The target is a DUF2442 domain-containing protein from Phycisphaerae, possibly a single domain of it: MKSSKRGQNTSDLEVTNISQHGFWLWLNGTEYFLPFARFPWFKDATIAEITDVELLHGHHLHWPRLDVDLSAEMLQDPTKYPLVSK

The starting binder is a nanobody: QVQLQESGGGSVQAGGSLRLSCVASGSGLRIDVMDWYRQAPGKQRELVAGITRDGTTIYGDFVKGRFTISRDNAKNTVYLQMDSLKPEDTAVYYCAAITKSSSGQPYQYWGHGTQVTVSS

Folding the sequences together gives this model.
């Protein structure tokens, strides 16, 4: 409905927990789980690599050290990826 | 450019078994995740099972141990063994393949679907 900004930038984006099955990401007041079964590019990442994440334009997550780019929409439904026609 | 071809669908009585197969083809194939989805009429498409290249699996809650996903990386093929089938498993089953582009974004490719019909 309404996006609430508390004047924050990168402080509203943080990897908060890492387990053998995936990791948790805090984004703008909500915590999301990213299972390695759905996002396998993170499974063998170092802590430094996985925690090095940027939010671009309010909706795009970028991990520069892993070269992984996810839309914020994917966080709500990790079975949903951008479609490729054909 | 990934193309997916499903096979193995059909009709079976409740309690029966089916095995679905899906082969992926295309140049430079390195497929990170292969999935099965299903969609019954009037319902949203839902994940049945997924499997990574190293064999990590995930299943939808409704599967309850009745289905088993497996893959053969050398053949770029994913399988879904479906046991103890119920009428509510009736749906079109879709194969999907997930790969990461050179820009780092994951893309999902879809097959055409195969019909599974379970009669009581």
């Amino acid at each position: 409905m309404k996006s609430s900004k508390r004047g924050q930038n990168t402080s509203d984006l943080e990897v908060t927990n890492i387990s053998q099955h995936g990791f948790w990401l805090w984004l703008n007041g909500t915590e999301y789980f990213l299972p390695f079964a759905r996002f396998p590019w993170f499974k063998d990442a170092t802590i430094a690599e996985i925690t090095d994440v940027e939010l671009l334009h309010g909706h795009h997550l970028h991990w520069p050290r892993l070269d992984v780019d996810l839309s914020a929409e994917m966080l709500q439904d990790p079975t949903k990826y951008p479609l490729v026609s054909k | 450019q990934v193309q997916l071809q499903e096979s193995g669908g059909g009709s079976v009585q409740a309690g029966g078994s089916l095995r679905l197969s899906c082969v992926a083809s295309g140049s430079g194939l390195r497929i990170d995740v292969m999935d099965w989805y299903r969609q019954a009429p009037g319902k949203q498409r839902e994940l049945v099972a997924g499997i990574t290249r190293d064999g990590t699996t995930i299943y939808g809650d409704f599967v309850k141990g009745r289905f088993t996903i497996s893959r053969d990386n050398a053949k770029n093929t994913v399988y879904l063994q479906m046991d103890s089938l119920k009428p509510e498993d009736t749906a079109v089953y879709y194969c999907a393949a997930i790969t990461k582009s050179s820009s780092g974004q994951p893309y999902q490719y879809w097959g055409h679907g195969t019909q599974v019909t379970v009669s009581s």

The site centres on the target's helical P40, W41 and K43, flanked by loop residues A37 and R38, a strand through D67 to L70, and the C-terminal tail. The binder's CDR1 and CDR2 cover the stretch from A37 to K43, while CDR3 reaches W41, the strand and the tail. All structures and binding outcomes here are computed, not measured. Residues are numbered sequentially along each chain, without an antibody numbering scheme. Each trial swaps binder residues in the template, the best design so far.

Trial 1 swaps D to W at position 54 in CDR2, where the aspartate forms a salt bridge with the target's K43. Predicted binding falls far below the template's. No reliable pose emerges, perhaps because a bulky, neutral ring cannot pair with the lysine's charge.

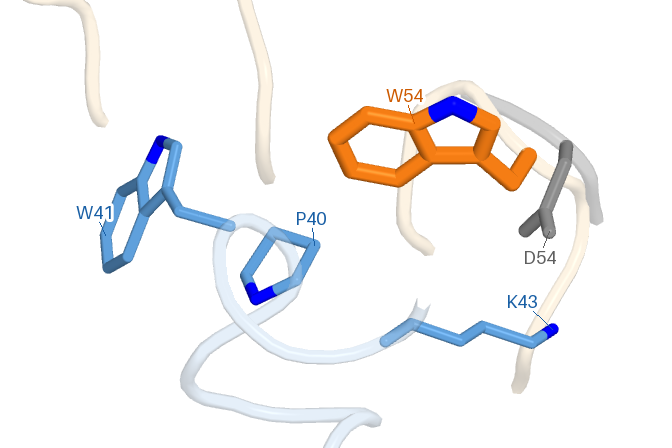
D to W at 54, overlaid on the template's pose near target P40, W41 and K43, with the old side chain gray, the new one orange and target residues blue. Each close-up shows one of several predicted models, with close polar atoms joined by dashes; the description keeps to bonds found in a majority of the models.

Trial 2 swaps G to S at 50, P to Y at 106 and Y to Q at 109. G50 grazes the target's R38, P106 nestles against its W41, L70, M74 and Y81, and Y109 rests on its V84. The variant is predicted to lower affinity sharply. Its placement is uncertain. Tyrosine may crowd the proline's niche, but the three effects cannot be separated.

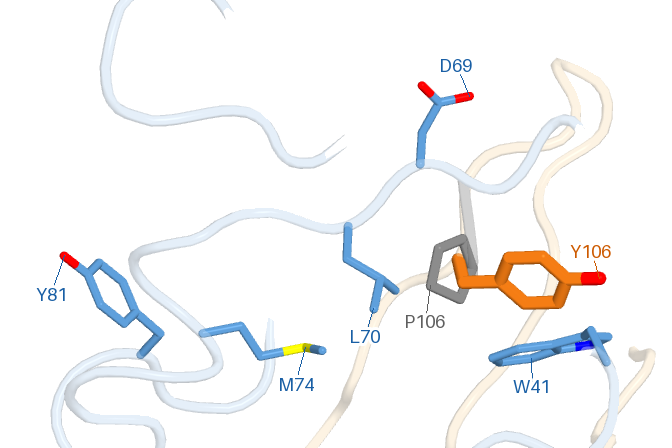
P to Y at 106, with target W41, D69, L70, M74 and Y81.

Trial 3 swaps D to A at position 54, the partner of the target's K43. The change is modelled as strongly unfavorable, with no dependable pose. Since small and large replacements both fare badly, this template probably depends on the aspartate itself.

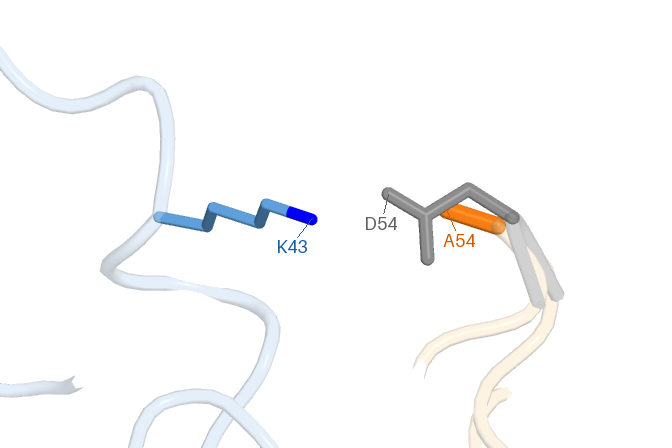
D to A at 54, overlaid on the template's pose beside target K43.

Trial 4 swaps T to M at 57, Q to A at 105 and Q to Y at 108. T57 brushes the target's A37, and Q105 its H60 and D69. Q108 lies on target Y81 and pairs backbones with P82. Predicted binding goes down. Y108 hydrogen-bonds to target R38 instead, M57 and A105 touch little, and the binder loses contacts with T79 and Y81. A weaker hold on the tail may be responsible.

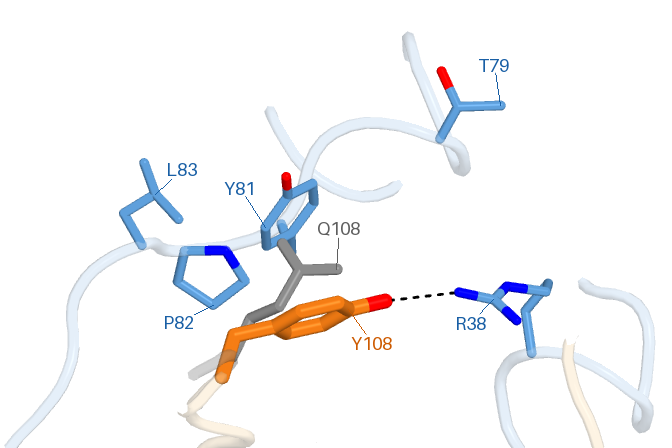
Q to Y at 108, with target R38, T79, Y81, P82 and L83.

Trial 5 swaps T to L at position 52, which sits against the target's A37 and P40. The swap is predicted to cost a great deal of affinity. The complex has no trustworthy pose, and leucine may be an awkward fit so close to the target.

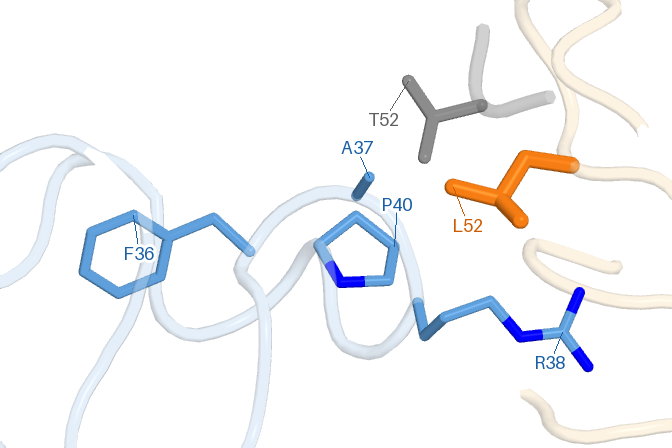
T to L at 52, with target F36, A37, R38 and P40.

Trial 6 swaps D to N at 32, I to T at 98 and Y to V at 109. D32 both hydrogen-bonds to and lies against the target's W41, I98 touches its W41 and Y81, and Y109 its V84. The computed effect is highly unfavorable, and the pose is unresolved. Disturbing two partners of W41 at once is a plausible cause.

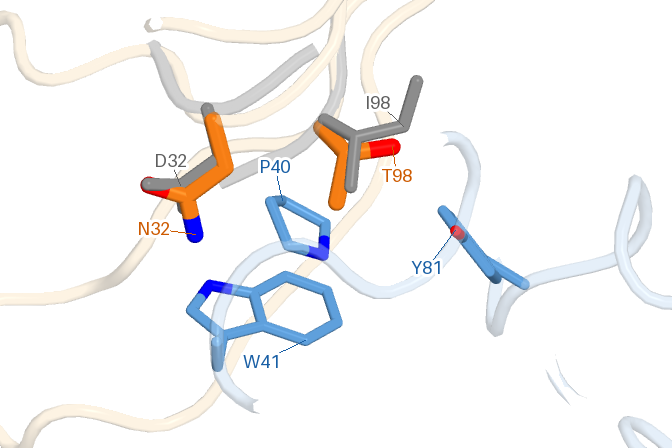
D to N at 32 and I to T at 98, overlaid on the template's pose with target P40, W41 and Y81.

Trial 7 swaps T to L at 52, T to S at 57 and Y to F at 109, which respectively meet the target's A37 and P40, skim A37, and cover V84. Expected binding drops below the template's. L52 and F109 keep their partners, while S57 has none and the binder's T56 leaves A37. Leucine can thus be accommodated at 52, though possibly at its neighbours' expense.

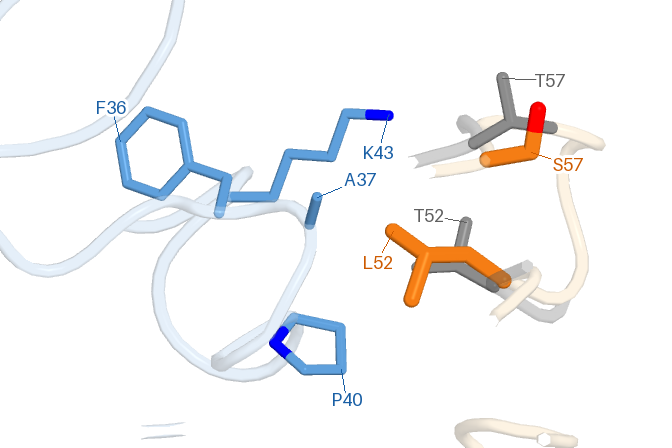
T to L at 52 and T to S at 57, with target F36, A37, P40 and K43.

Trial 8 swaps Y to F at position 107, which lies on the target's P82 and V84. The variant is predicted to preserve affinity, and the template stays. F107 rests on target L83 and V84, suggesting that the hydroxyl is dispensable against these nonpolar residues.

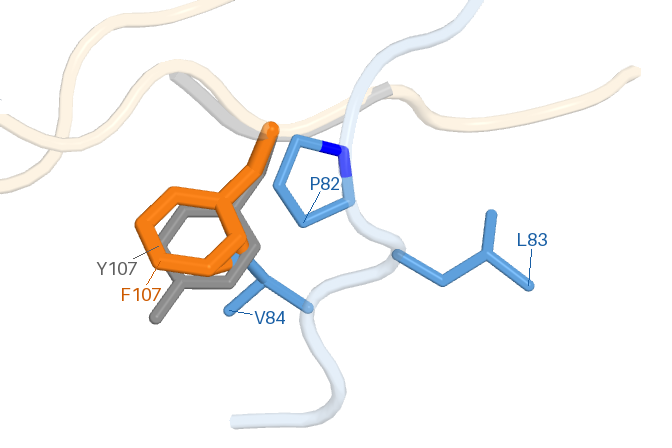
Y to F at 107, with target P82, L83 and V84.

Trial 9 swaps T to L at 56, T to W at 57 and P to V at 106. T56 touches the target's A37 and hydrogen-bonds to its K43, T57 skims A37, and P106 meets W41, L70, M74 and Y81. The modelled effect is favorable, and this becomes the template. L56 spreads over target F36, A37 and K43, while W57 only grazes A37. V106 keeps W41, L70 and M74 and adds a backbone hydrogen bond with target D69, plausibly through the amide hydrogen that proline lacks. No swap can be credited alone. The binder's D54 loses its salt bridge, so that pairing is evidently not essential in every setting.

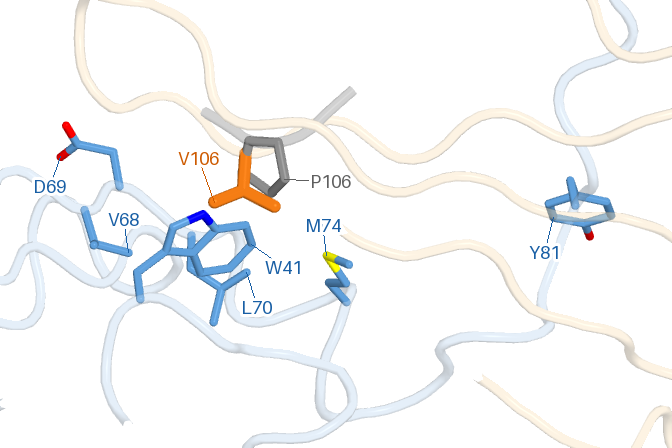
P to V at 106, with target W41, V68, D69, L70, M74 and Y81.

Trial 10 swaps D to L at 32, L to T at 56 and V to L at 106. D32 hydrogen-bonds to the target's W41, L56 covers its F36, A37 and K43, and V106 sits among W41, L70 and M74, backbone-paired with D69. Predicted binding drops steeply, with no credible pose. Leucine cannot supply D32's side-chain hydrogen bond, though either other swap could contribute.

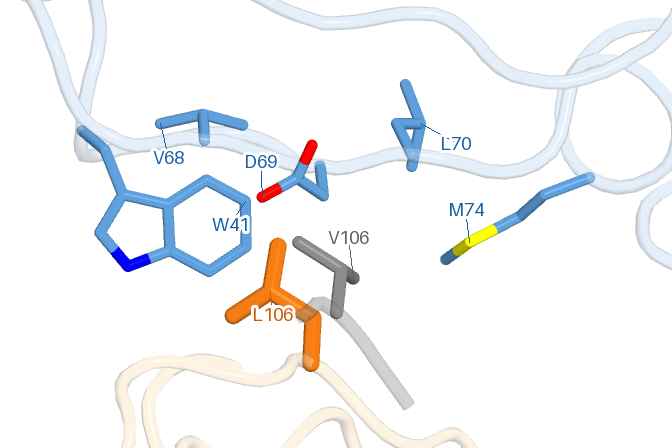
V to L at 106, overlaid on the template's pose with target W41, V68, D69, L70 and M74.

Trial 11 swaps T to L at 52, I to T at 98 and S to Y at 103. T52 meets the target's A37 and P40, I98 now its W41 and M74, and S103 lightly touches D67 and D69. The variant is computed to be strongly affinity-lowering. The binder shifts, T98 loses M74 and L56 loses F36, while L52 and Y103 gain no partners. The D54 salt bridge returns, but apparently cannot offset the lost nonpolar contact.

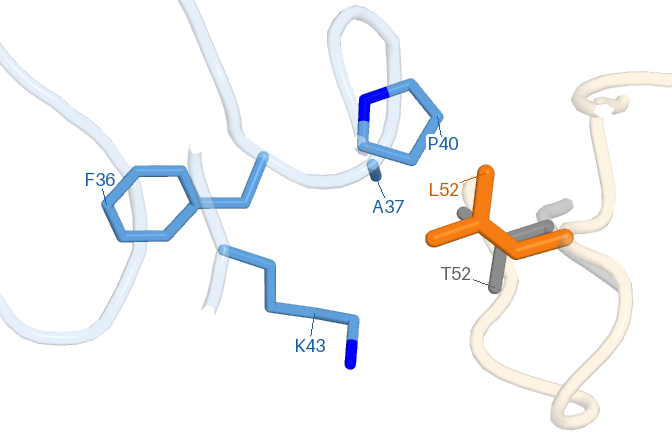
T to L at 52, with target F36, A37, P40 and K43.

Trial 12 swaps K to N at position 100 in CDR3. The lysine lies along the target's W41 and V68 and hydrogen-bonds to the backbone of D67. The prediction is very unfavorable, with no settled pose. Asparagine is probably too short to do both jobs.

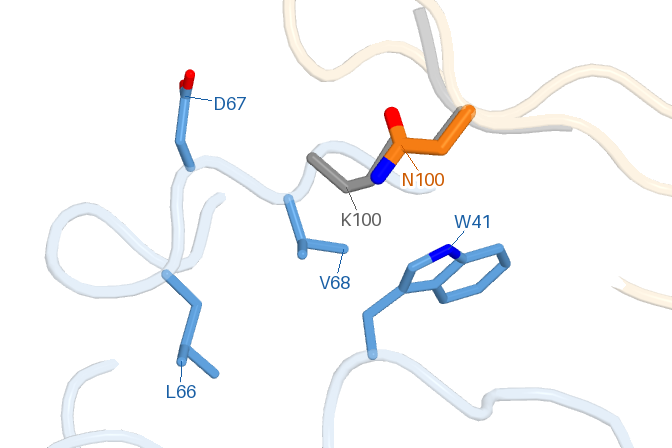
K to N at 100, with target W41, L66, D67 and V68.

Trial 13 swaps K to W at position 100, the link to target W41, V68 and D67. Modelled binding is far weaker than the template's, and the pose is again uncertain. Bulk seems no substitute for a long, flexible chain ending in a charged hydrogen-bond donor.

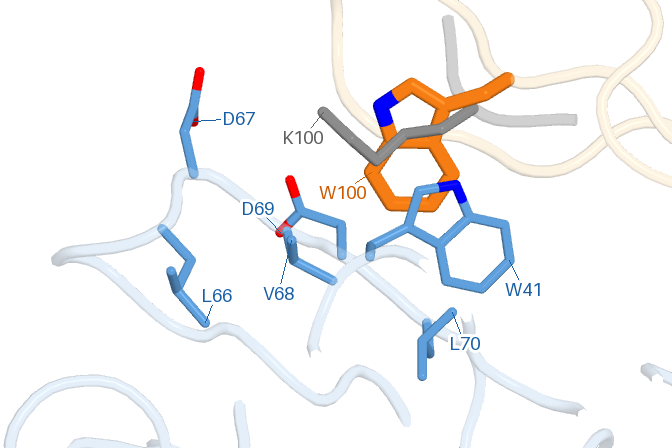
K to W at 100, with target W41 and L66 through L70.

Trial 14 swaps I to S at 58, I to Q at 98 and Q to K at 105. I58 rests on the target's P35 and A37, I98 on its W41 and M74, and Q105 hydrogen-bonds to the D69 backbone. The variant is predicted to lower affinity. All three new residues make only glancing contact, consistent with polar groups suiting the isoleucines' nonpolar patches poorly.

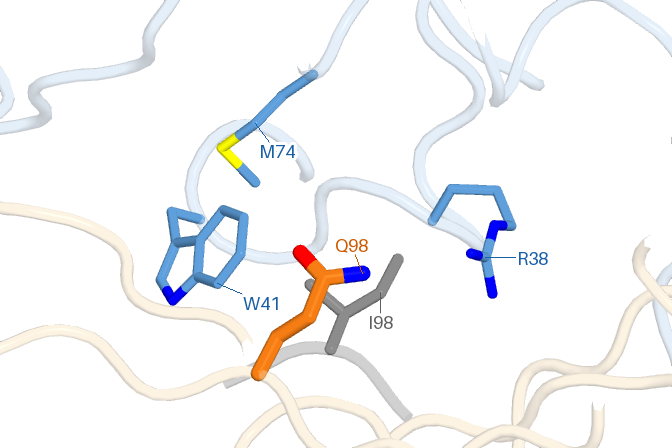
I to Q at 98, with target R38, W41 and M74.

Trial 15 swaps Q to M at position 108, which now touches the target's M74 and hydrogen-bonds to the backbone of P78. The computed effect is favorable, and the swap is carried forward. M108 keeps M74 without the hydrogen bond, and the pose shifts, bringing the binder's W57 onto target L83 and V84. The gain may come from this repositioning as well as from matching one nonpolar methionine with another.

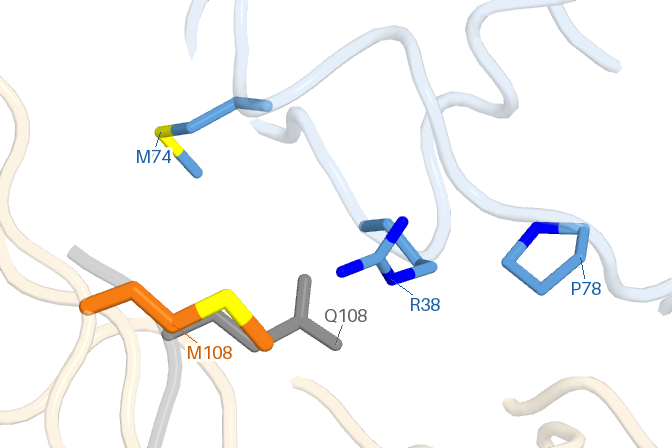
Q to M at 108, with target R38, M74 and P78.

Trial 16 swaps Y to T at 59, I to L at 98 and S to H at 103. Y59 pairs backbones with the target's L83, I98 meets its W41 and M74, and S103 skirts D67 and D69. Predicted binding goes down sharply. The binder moves, T59 and W57 lose L83, L98 trades its partners for Y81, and H103 stays peripheral. Loosening both the tail and W41 could explain the drop.

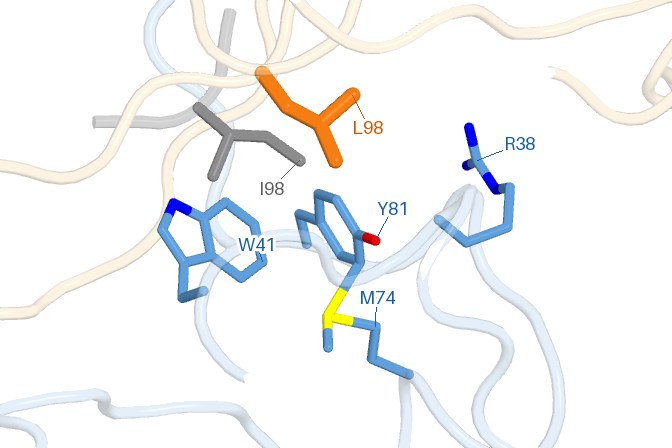
I to L at 98, with target R38, W41, M74 and Y81.

Trial 17 swaps D to E at position 35, which forms a salt bridge with the target's R38. The variant is predicted to enhance affinity and becomes the template. E35 keeps the bridge and also lies against the arginine, while the binder's Y37 gains target P78. The extra methylene probably adds contact while preserving the charge pair.

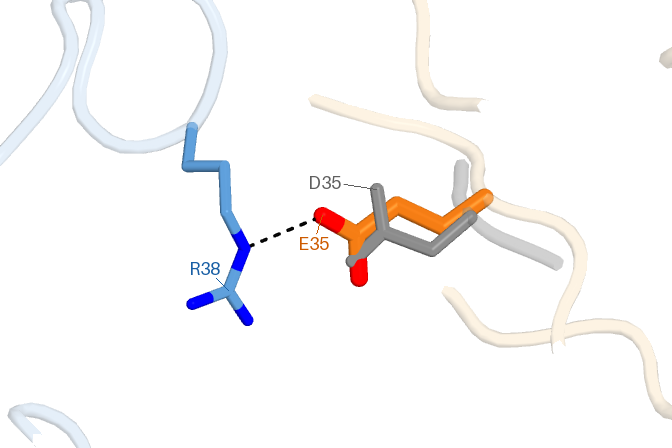
D to E at 35, with target R38.

Trial 18 swaps W to T at 57, Q to F at 105 and V to L at 106. W57 now covers the target's L83, V84 and S85, with backbone hydrogen bonds to S85. Q105 and V106 hydrogen-bond to the target's D69 backbone, and V106 also touches W41, L70 and M74. The modelled effect is strongly unfavorable. The pose shifts and T57 merely brushes A37. F105 reaches target H60 and L106 reaches F39 and V68, but both L106 and M108 lose M74. Releasing the tail and M74 likely outweighs the new contacts.

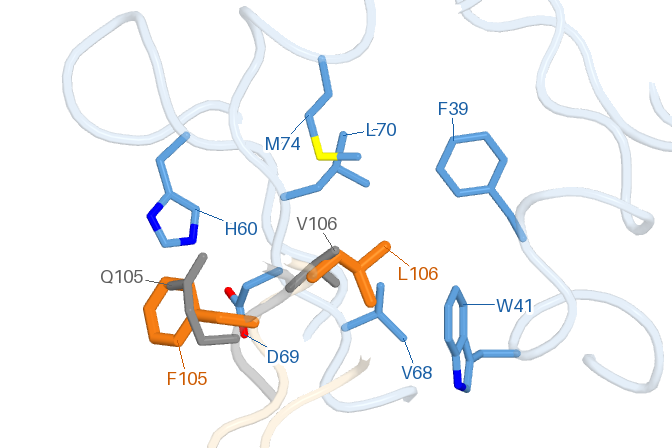
V to L at 106 and Q to F at 105, with target F39, W41, H60, V68, D69, L70 and M74.

The best design is that of trial 17, carrying E35, L56, W57, V106 and M108. It is predicted to bind far better than the start, with a confidently modelled interface: QVQLQESGGGSVQAGGSLRLSCVASGSGLRIDVMEWYRQAPGKQRELVAGITRDGLWIYGDFVKGRFTISRDNAKNTVYLQMDSLKPEDTAVYYCAAITKSSSGQVYMYWGHGTQVTVSS

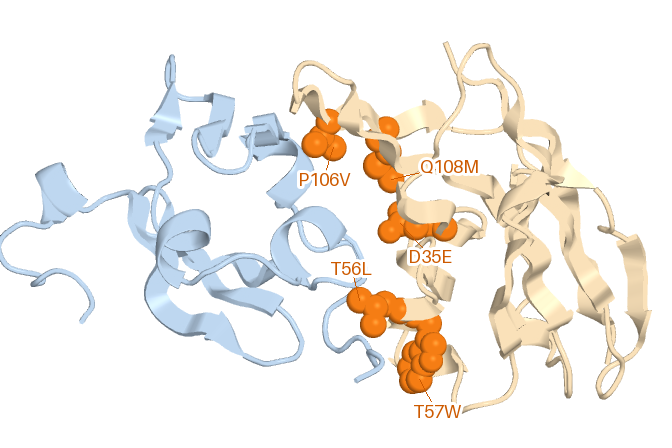
The final complex, with the target pale blue, the binder pale orange and the side chains that differ from the start as orange spheres.

Against this target, the predictions favor surrounding W41 with a hydrogen-bonding aspartate at binder position 32, isoleucine at 98, lysine at 100 and a compact valine at 106, whose backbone pairs with target D69. The target's R38 suits an acid at 35, preferably glutamate, and its M74 suits methionine at 108. In CDR2, the favored design keeps threonine at 52 against target A37 and P40, and lays nonpolar L56, W57 and I58 across the target's P35 to A37 and its tail, where binder positions 57 and 59 add backbone hydrogen bonds. Positions 32, 56, 57, 58, 98 and 106 were changed only in combination, so their preferences are less certain.

The predictions argue against replacing K100, putting leucine at 52, or removing D54, although that was tested only in the starting design. More tentatively, they disfavor polar residues at 58 and 98, side chains larger than valine at 106, and changes that pull the binder off the target's tail.